Biochemist: The target is the DUF2218 domain-containing protein from Pseudomonadota.
Target sequence: MLSANLSLRADKSQAYFDSLCKHFARKVEVERVGNQASVAFLQGSCSMSVEDDLLMFVVHAGDSASLETVKTIITTHVVRFSAFDDGDMNWCAADSVVVGAQS
Starting nanobody, numbered sequentially along the chain: QVQLVESGGGLVQAGGSLRLSCAASGSISNINAMGWYRQAPGKQRELVAAIYSSGRTEYADSVKGRFTISRDNAKNTVYLQMNSLKPGDTAVYYCNLQLLGEFSATAYWGQGTQVTVSS

Predicted starting complex, target first:
Amino acid sequence: MLSANLSLRADKSQAYFDSLCKHFARKVEVERVGNQASVAFLQGSCSMSVEDDLLMFVVHAGDSASLETVKTIITTHVVRFSAFDDGDMNWCAADSVVVGAQS
Amino acid sequence: QVQLVESGGGLVQAGGSLRLSCAASGSISNINAMGWYRQAPGKQRELVAAIYSSGRTEYADSVKGRFTISRDNAKNTVYLQMNSLKPGDTAVYYCNLQLLGEFSATAYWGQGTQVTVSS
């Protein structure tokens, strides 16, 4: 399972989170509890959360192509429903690194 | 409706270079990714290199530093420059195109081009 994350900061992050949840729920499965939500896509999933002005996304998929698809779906929707632009979308890979055993 | 035309494969000596290209035509909109996969006899198809709509590139560990993927957005064409080729690079190389829909993507595949690296 591969994953990546995206963190964005804006005064309107709560409103963006609410709008994204509402929009996704029209078309795909969304499970929301307060300021956290899980969104299911054909190619993978996304966990969204908001805390104060911090809007966070973690995406998961079974292979690299599926992961990129989910990242792009999230990116295009965030840009559509917020004041962020493509230059703000700085995804970080989370789980592709093998860490040697150690202290 | 989508056609992928691959070229550039062939036979080359170890240490040599090849350049693959793949042009996409037809009803092309919202390209999410273009890339190259390969499959050797008896093995699973594996990712070699991809270039995404963001501009980010990805490479299999086995080809990092030797292969370079690039794209001509105006021509919907992806290239794979393969340097320092090894016999282990011998495989059928497939072009892959992903078109993005609103909540998913659709994948298209080329017919494959043979790359054979002799020792």
All the structures and outcomes we discuss are a model's computed opinion of the interface; none is a laboratory measurement. Take two CDR3 replacements first, L100Q/E102T. What happens?

Structural biologist: The pair is expected to reduce affinity, so the starting design remains the baseline. There, the binder's Leu100 packs against the target's Thr72, while its Glu102 forms a salt bridge with the target's Arg80. With Gln100 and Thr102 the model has no confident placement for either. Thr102 carries no charge to offer Arg80, which may be part of the problem, but the two changes can't be separated.

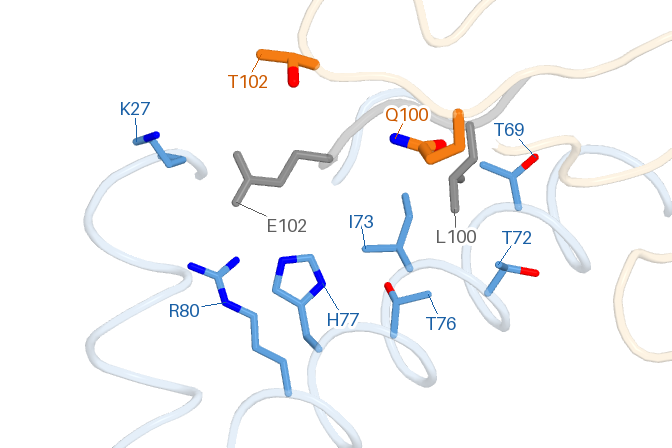
L100Q/E102T laid onto the earlier design's pose, near target residues Thr72, His77 and Arg80; old side chains are gray, new ones orange and the target's residues blue. These views use one predicted model apiece and draw its polar contacts as dashes; the text goes by what most predictions agree on, which may be fewer bonds.

Biochemist: Next, N32P/E102G, which joins a CDR1 position to the same CDR3 glutamate.

Structural biologist: This variant is also expected to reduce affinity, and the baseline stands. Asn32 hydrogen-bonds to Thr69 and Thr72 on a target helix, and Glu102 again holds Arg80. Neither Pro32 nor Gly102 has a reliable modelled position. Both new residues lack the polar side chains they replace, a plausible reason for the loss, though the shares of the two remain unknown.

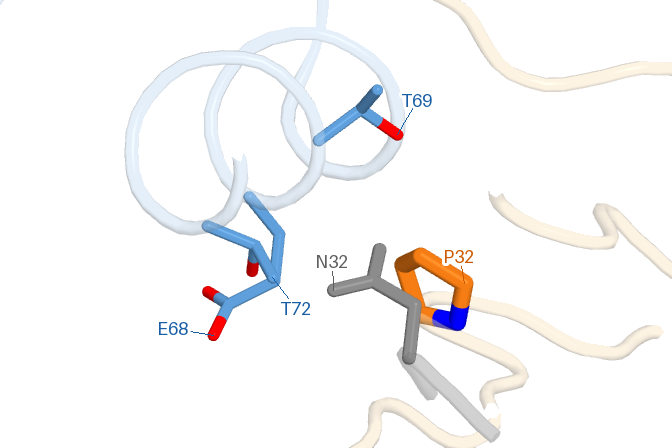
N32P beside target residues Glu68, Thr69 and Thr72.

Biochemist: What about a single replacement at the CDR3 leucine, L100P?

Structural biologist: Proline here is expected to reduce affinity, so Leu100 is kept. The leucine's packing on Thr72 has no confident counterpart once Pro100 is in place. Proline is still nonpolar, so polarity can't be the explanation; its smaller, rigid ring may simply suit the spot less well. This time only one residue changes, so the effect belongs to it.

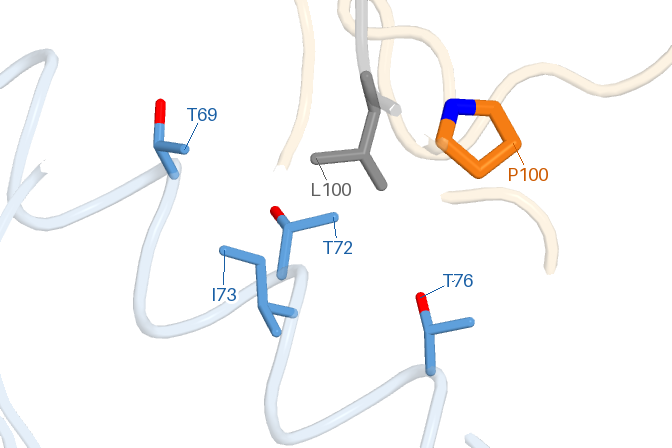
L100P near target residues Thr69, Thr72 and Ile73.

Biochemist: Now the same position with a different residue, plus a neighbor: L100M/S104N.

Structural biologist: Together they are expected to enhance affinity, and both are carried forward into a new baseline. Leu100 touches only Thr72, whereas Met100 packs across Thr69, Thr72 and Ile73. Methionine's long, flexible, nonpolar side chain probably helps it reach that wider patch. Residue 104 has only light contact with the target before and after, around Gln43, Thr69 and Ile73. The pair doesn't reveal how much each replacement contributes.

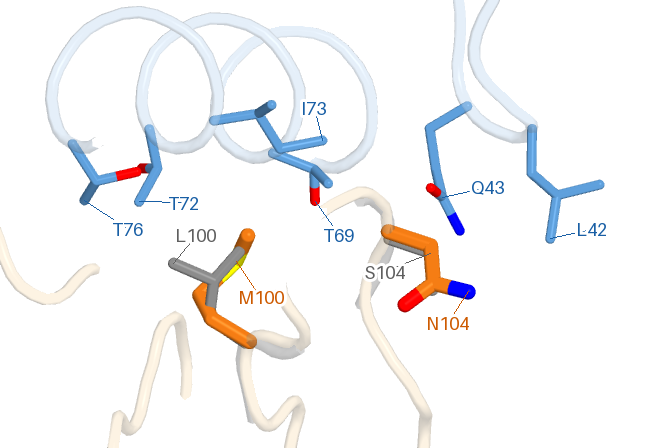
L100M/S104N near target residues Gln43, Thr69, Thr72 and Ile73.

Biochemist: Keep Asn104, then, and try Y52D/M100T, one replacement in CDR2 and one in CDR3.

Structural biologist: That variant is expected to reduce affinity greatly, and the baseline keeps Tyr52 and Met100. Tyr52 packs on the target's Glu68, and Met100 covers Thr69, Thr72 and Ile73. The model can't place either new side chain with confidence. Two larger packing side chains give way to smaller, more polar ones, which likely costs contact, but this test alone can't say which matters more.

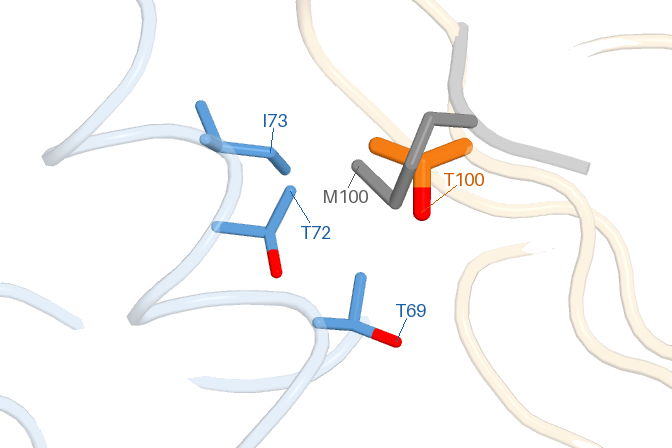
M100T near target residues Thr69, Thr72 and Ile73.

Biochemist: Move further along CDR3, to F103H/A105T.

Structural biologist: A large reduction in affinity is expected here too, so neither replacement is kept. Phe103 has the broadest contact in the interface, packing on His23, Phe24, Lys27, Val28 and His77 of the target. Ala105 packs on Thr69, and its backbone hydrogen-bonds to Gln43. Both positions lose their confident pose. Histidine is more polar than phenylalanine and may fit that largely nonpolar contact less well, though Thr105 could share the blame.

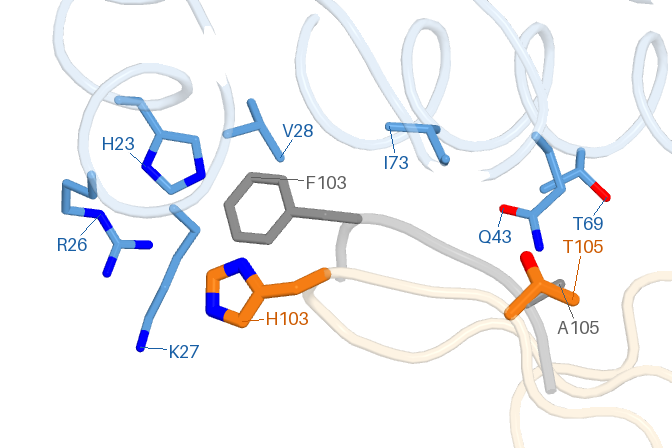
F103H/A105T laid onto the earlier design's pose, near target residues His23, Lys27, Val28, Gln43 and Thr69.

Biochemist: And the charged residues? Consider R56I/E102Y.

Structural biologist: Losing both is expected to reduce affinity greatly; the baseline is unchanged. Arg56, in CDR2, forms a salt bridge with the target's Glu68, and Glu102 forms one with Arg80. Ile56 and Tyr102 are uncharged, so neither can replace its salt bridge, and the model finds no dependable pose for them. That is a reasonable explanation for the pair, not a measure of either one.

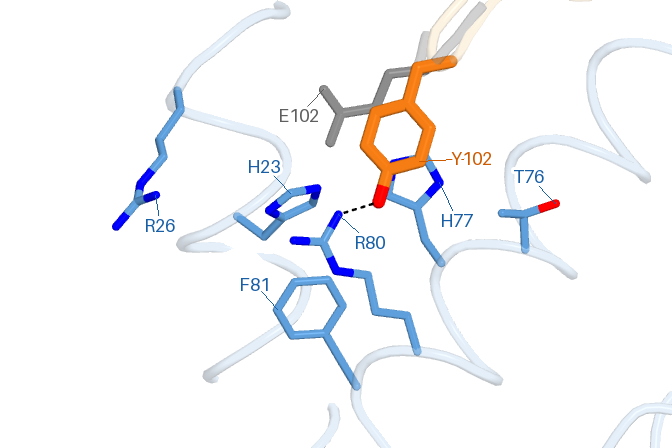
E102Y near target residues His77 and Arg80.

Biochemist: Y52D came up earlier with a partner. What does it do alone?

Structural biologist: By itself, Y52D is expected to reduce affinity greatly, so Tyr52 stays. The aromatic ring that packs on Glu68 is gone, and Asp52 has no confident position. It also puts a negative charge near a negatively charged target residue, which is likely unfavorable. So this replacement is enough for a large predicted loss without any change at residue 100.

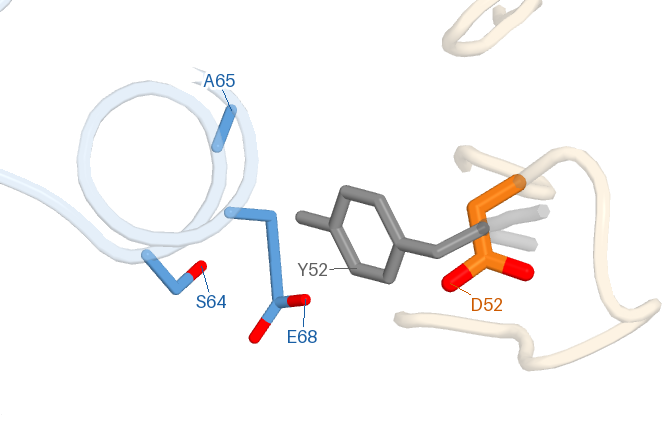
Y52D near target residues Ser64, Ala65 and Glu68.

Biochemist: Try threonine at two distant positions, N32T/F103T.

Structural biologist: The double replacement is expected to reduce affinity, and the baseline holds. In it, Asn32 hydrogen-bonds to Thr72, and Phe103 packs on its cluster of His23, Phe24, Lys27, Val28 and His77. Confidence is lost at both sites. Thr103 is much smaller than phenylalanine and has no aromatic ring, so it probably fills that cluster poorly. What Thr32 does alone remains open.

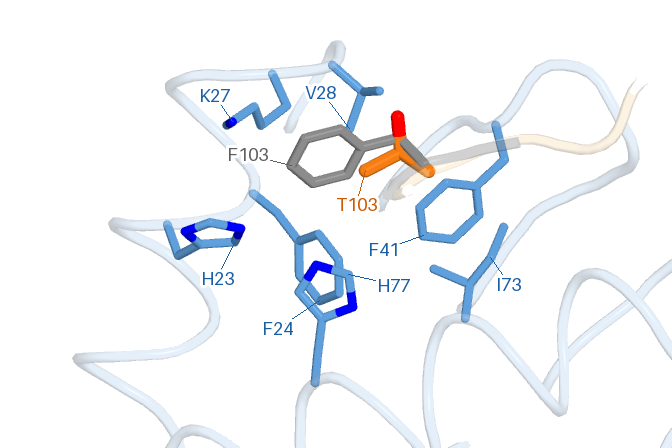
F103T near target residues His23, Phe24, Lys27, Val28 and His77.

Biochemist: R56K/A105S makes two conservative changes. What is predicted?

Structural biologist: It is expected to enhance affinity greatly, so Lys56 and Ser105 both join the baseline. Ser105 keeps the backbone hydrogen bond to Gln43 and the packing on Thr69, and adds hydrogen bonds to Gln43 and Thr69. Its small hydroxyl group may explain part of the gain. Lys56 retains the positive charge but only grazes Glu68 in this pose, where Arg56 had a salt bridge. The credit can't be divided between them.

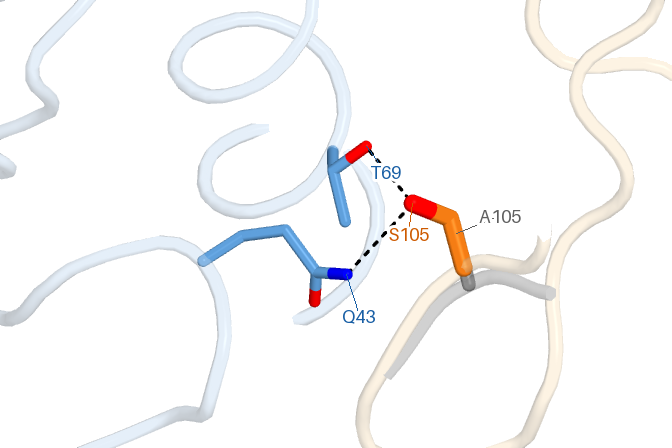
A105S near target residues Gln43 and Thr69.

Biochemist: With those in place, does Asn104 still matter? Reverse it with N104S.

Structural biologist: Going back to serine is expected to reduce affinity, so Asn104 remains. The contacts don't account for it: both residues lie lightly against Leu42, Gln43, Thr69 and Ile73. The result does isolate a preference for asparagine at this position in the current baseline.

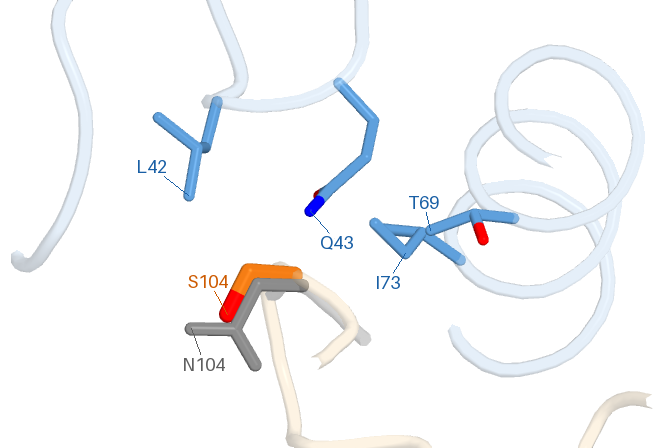
N104S near target residues Leu42, Gln43, Thr69 and Ile73.

Biochemist: How about a charge in CDR1 and a nonpolar residue in CDR3, N32R/N104V?

Structural biologist: That combination is expected to reduce affinity greatly and is dropped. Asn32's hydrogen bond to Thr72 and Asn104's light contacts have no confident replacements. Val104 can't hydrogen-bond through its side chain, and Arg32 is bulky and charged; either could be poorly suited to its surroundings. The variant doesn't tell us which one does the damage.

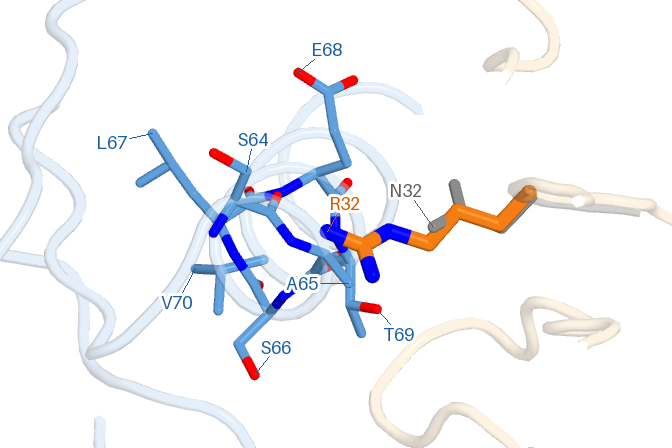
N32R laid onto the earlier design's pose, near target residues Ala65, Glu68 and Thr69.

Biochemist: Return to residue 100 with another nonpolar side chain, M100I.

Structural biologist: Isoleucine is expected to reduce affinity, so the baseline keeps Met100. Yet the contact list would not predict that. Met100 now packs on Thr69 and Thr72, and Ile100 packs on both of those and Ile73 as well. More neighbors evidently don't guarantee a better prediction, and the contacts offer no clear reason.

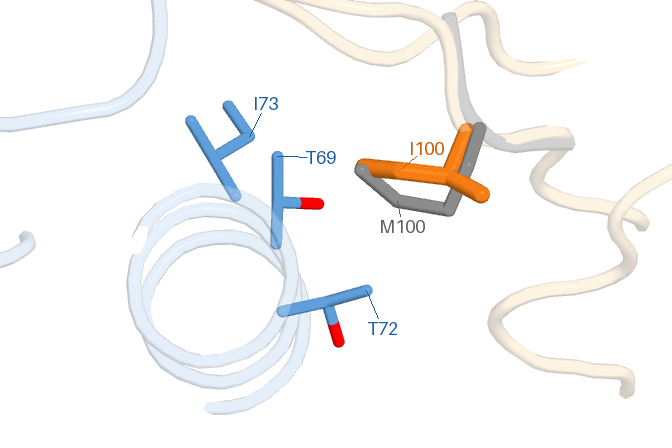
M100I near target residues Thr69, Thr72 and Ile73.

Biochemist: Could another aromatic residue serve in CDR2? Take Y52H/N104S.

Structural biologist: The pair is expected to reduce affinity, leaving Tyr52 and Asn104 in the baseline. His52 still packs on Glu68, and Ser104 keeps the same light contacts as Asn104, so the listed contacts don't explain the drop. Because N104S alone already has an unfavorable prediction, the effect of histidine can't be read from this variant.

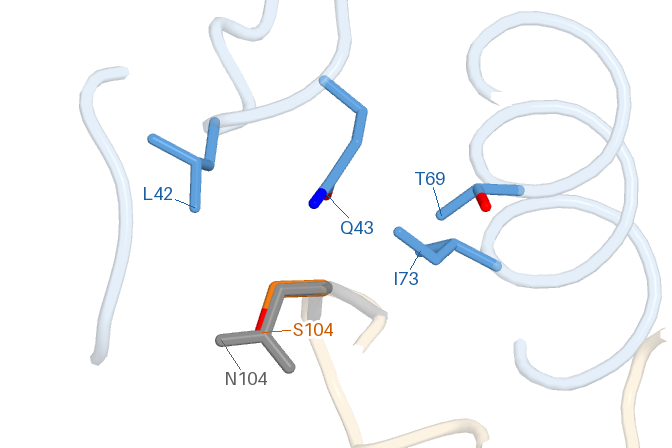
N104S near target residues Leu42, Gln43, Thr69 and Ile73.

Biochemist: Then reverse the charge tried at residue 52: Y52R/S54A.

Structural biologist: It is expected to reduce affinity greatly, and neither change is kept. Tyr52's packing on Glu68 disappears, and Arg52 has no confident pose, even though its positive charge might seem a match for that glutamate. Losing the aromatic ring is a likely cause. Ser54 has no steady contact with the target beforehand, but the contribution of S54A isn't tested separately.

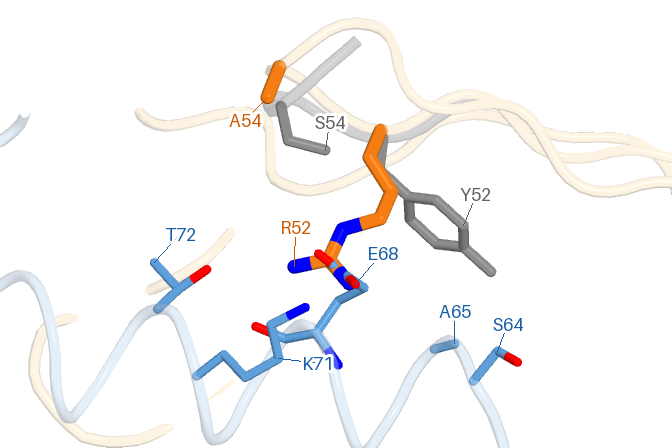
Y52R/S54A laid onto the earlier design's pose, near target residues Ala65, Glu68 and Lys71.

Biochemist: What if the new serine in CDR3 becomes much larger, S105R?

Structural biologist: A large reduction in affinity is expected from this one replacement, so Ser105 stays. The baseline serine hydrogen-bonds to Gln43 and Thr69 and also packs on Thr69. None of that is confidently retained by Arg105. Its long, charged side chain is probably too big for a place where a small residue sits close to the target.

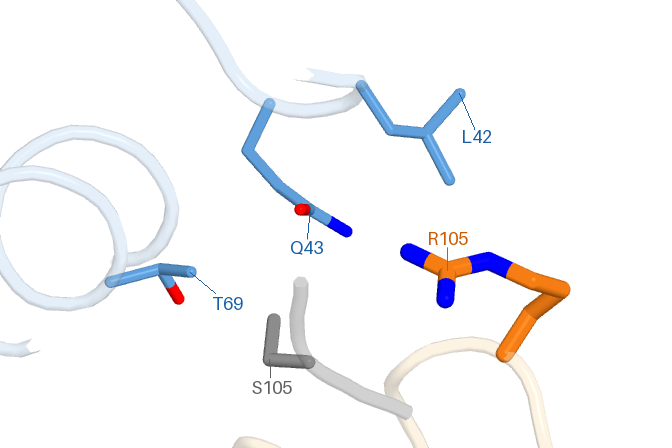
S105R laid onto the earlier design's pose, near target residues Leu42, Gln43 and Thr69.

Biochemist: Back to CDR1, with a nonpolar replacement: N32L.

Structural biologist: It is expected to enhance affinity, and Leu32 enters the baseline. Asn32's hydrogen bond to Thr72 is given up, while Leu32 packs on Glu68 and Thr69. Tyr52 also gains packing on the target's Ala65. The added nonpolar contact may outweigh the lost hydrogen bond, and here the change stands alone.

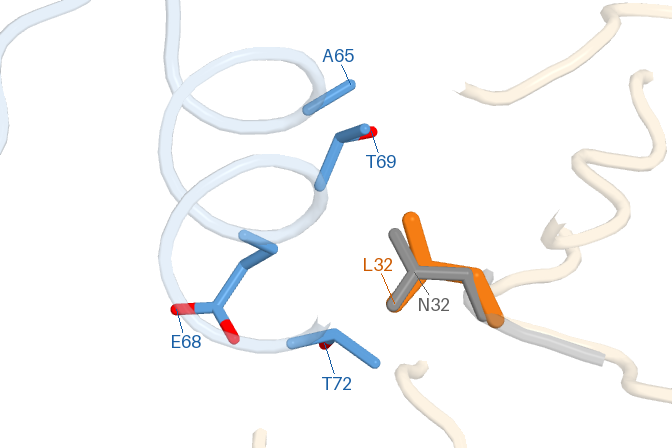
N32L near target residues Ala65, Glu68, Thr69 and Thr72.

Biochemist: Which design is best overall, and how does it compare with the start?

Structural biologist: The best is this last baseline, carrying N32L, R56K, L100M, S104N and A105S. It is expected to enhance affinity greatly relative to the starting nanobody, and its modelled interface is confident. In this pose Lys56 does form a salt bridge with Glu68.
Final nanobody: QVQLVESGGGLVQAGGSLRLSCAASGSISNILAMGWYRQAPGKQRELVAAIYSSGKTEYADSVKGRFTISRDNAKNTVYLQMNSLKPGDTAVYYCNLQLMGEFNSTAYWGQGTQVTVSS

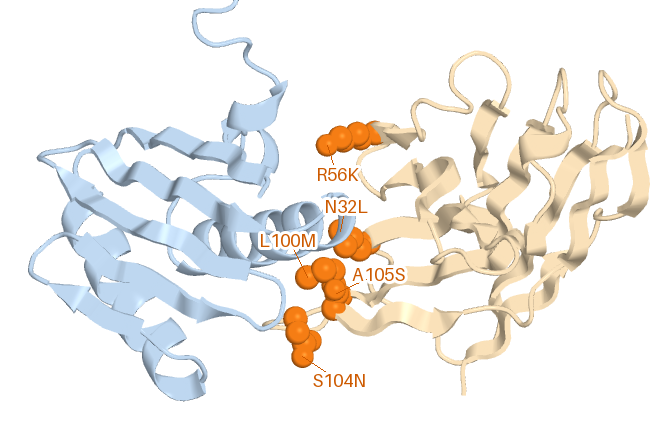
The whole final complex, with the target pale blue, the binder pale orange and the side chains that differ from the start as orange spheres.

Biochemist: So what does this target want from a binder?

Structural biologist: The predictions favor a largely nonpolar surface against the target's helices, framed by matched charges. At residue 32, leucine is favored; proline, threonine and arginine appear only in unfavorable pairs. Residue 52 should stay tyrosine: aspartate alone is strongly disfavored, arginine fails alongside S54A, and histidine is unresolved. At 100, a flexible nonpolar methionine is favored, while proline and isoleucine each do worse alone.

Phe103 fills the His23, Phe24, Lys27, Val28 and His77 cluster, and its smaller or more polar substitutes fare badly, though always with a partner change. Keep a positive charge at 56 for Glu68 and a negative one at 102 for Arg80; the evidence for both comes from paired changes. Asn104 is favored over serine for reasons the contacts don't show. Residue 105 should be small, with serine a good choice and arginine one to avoid.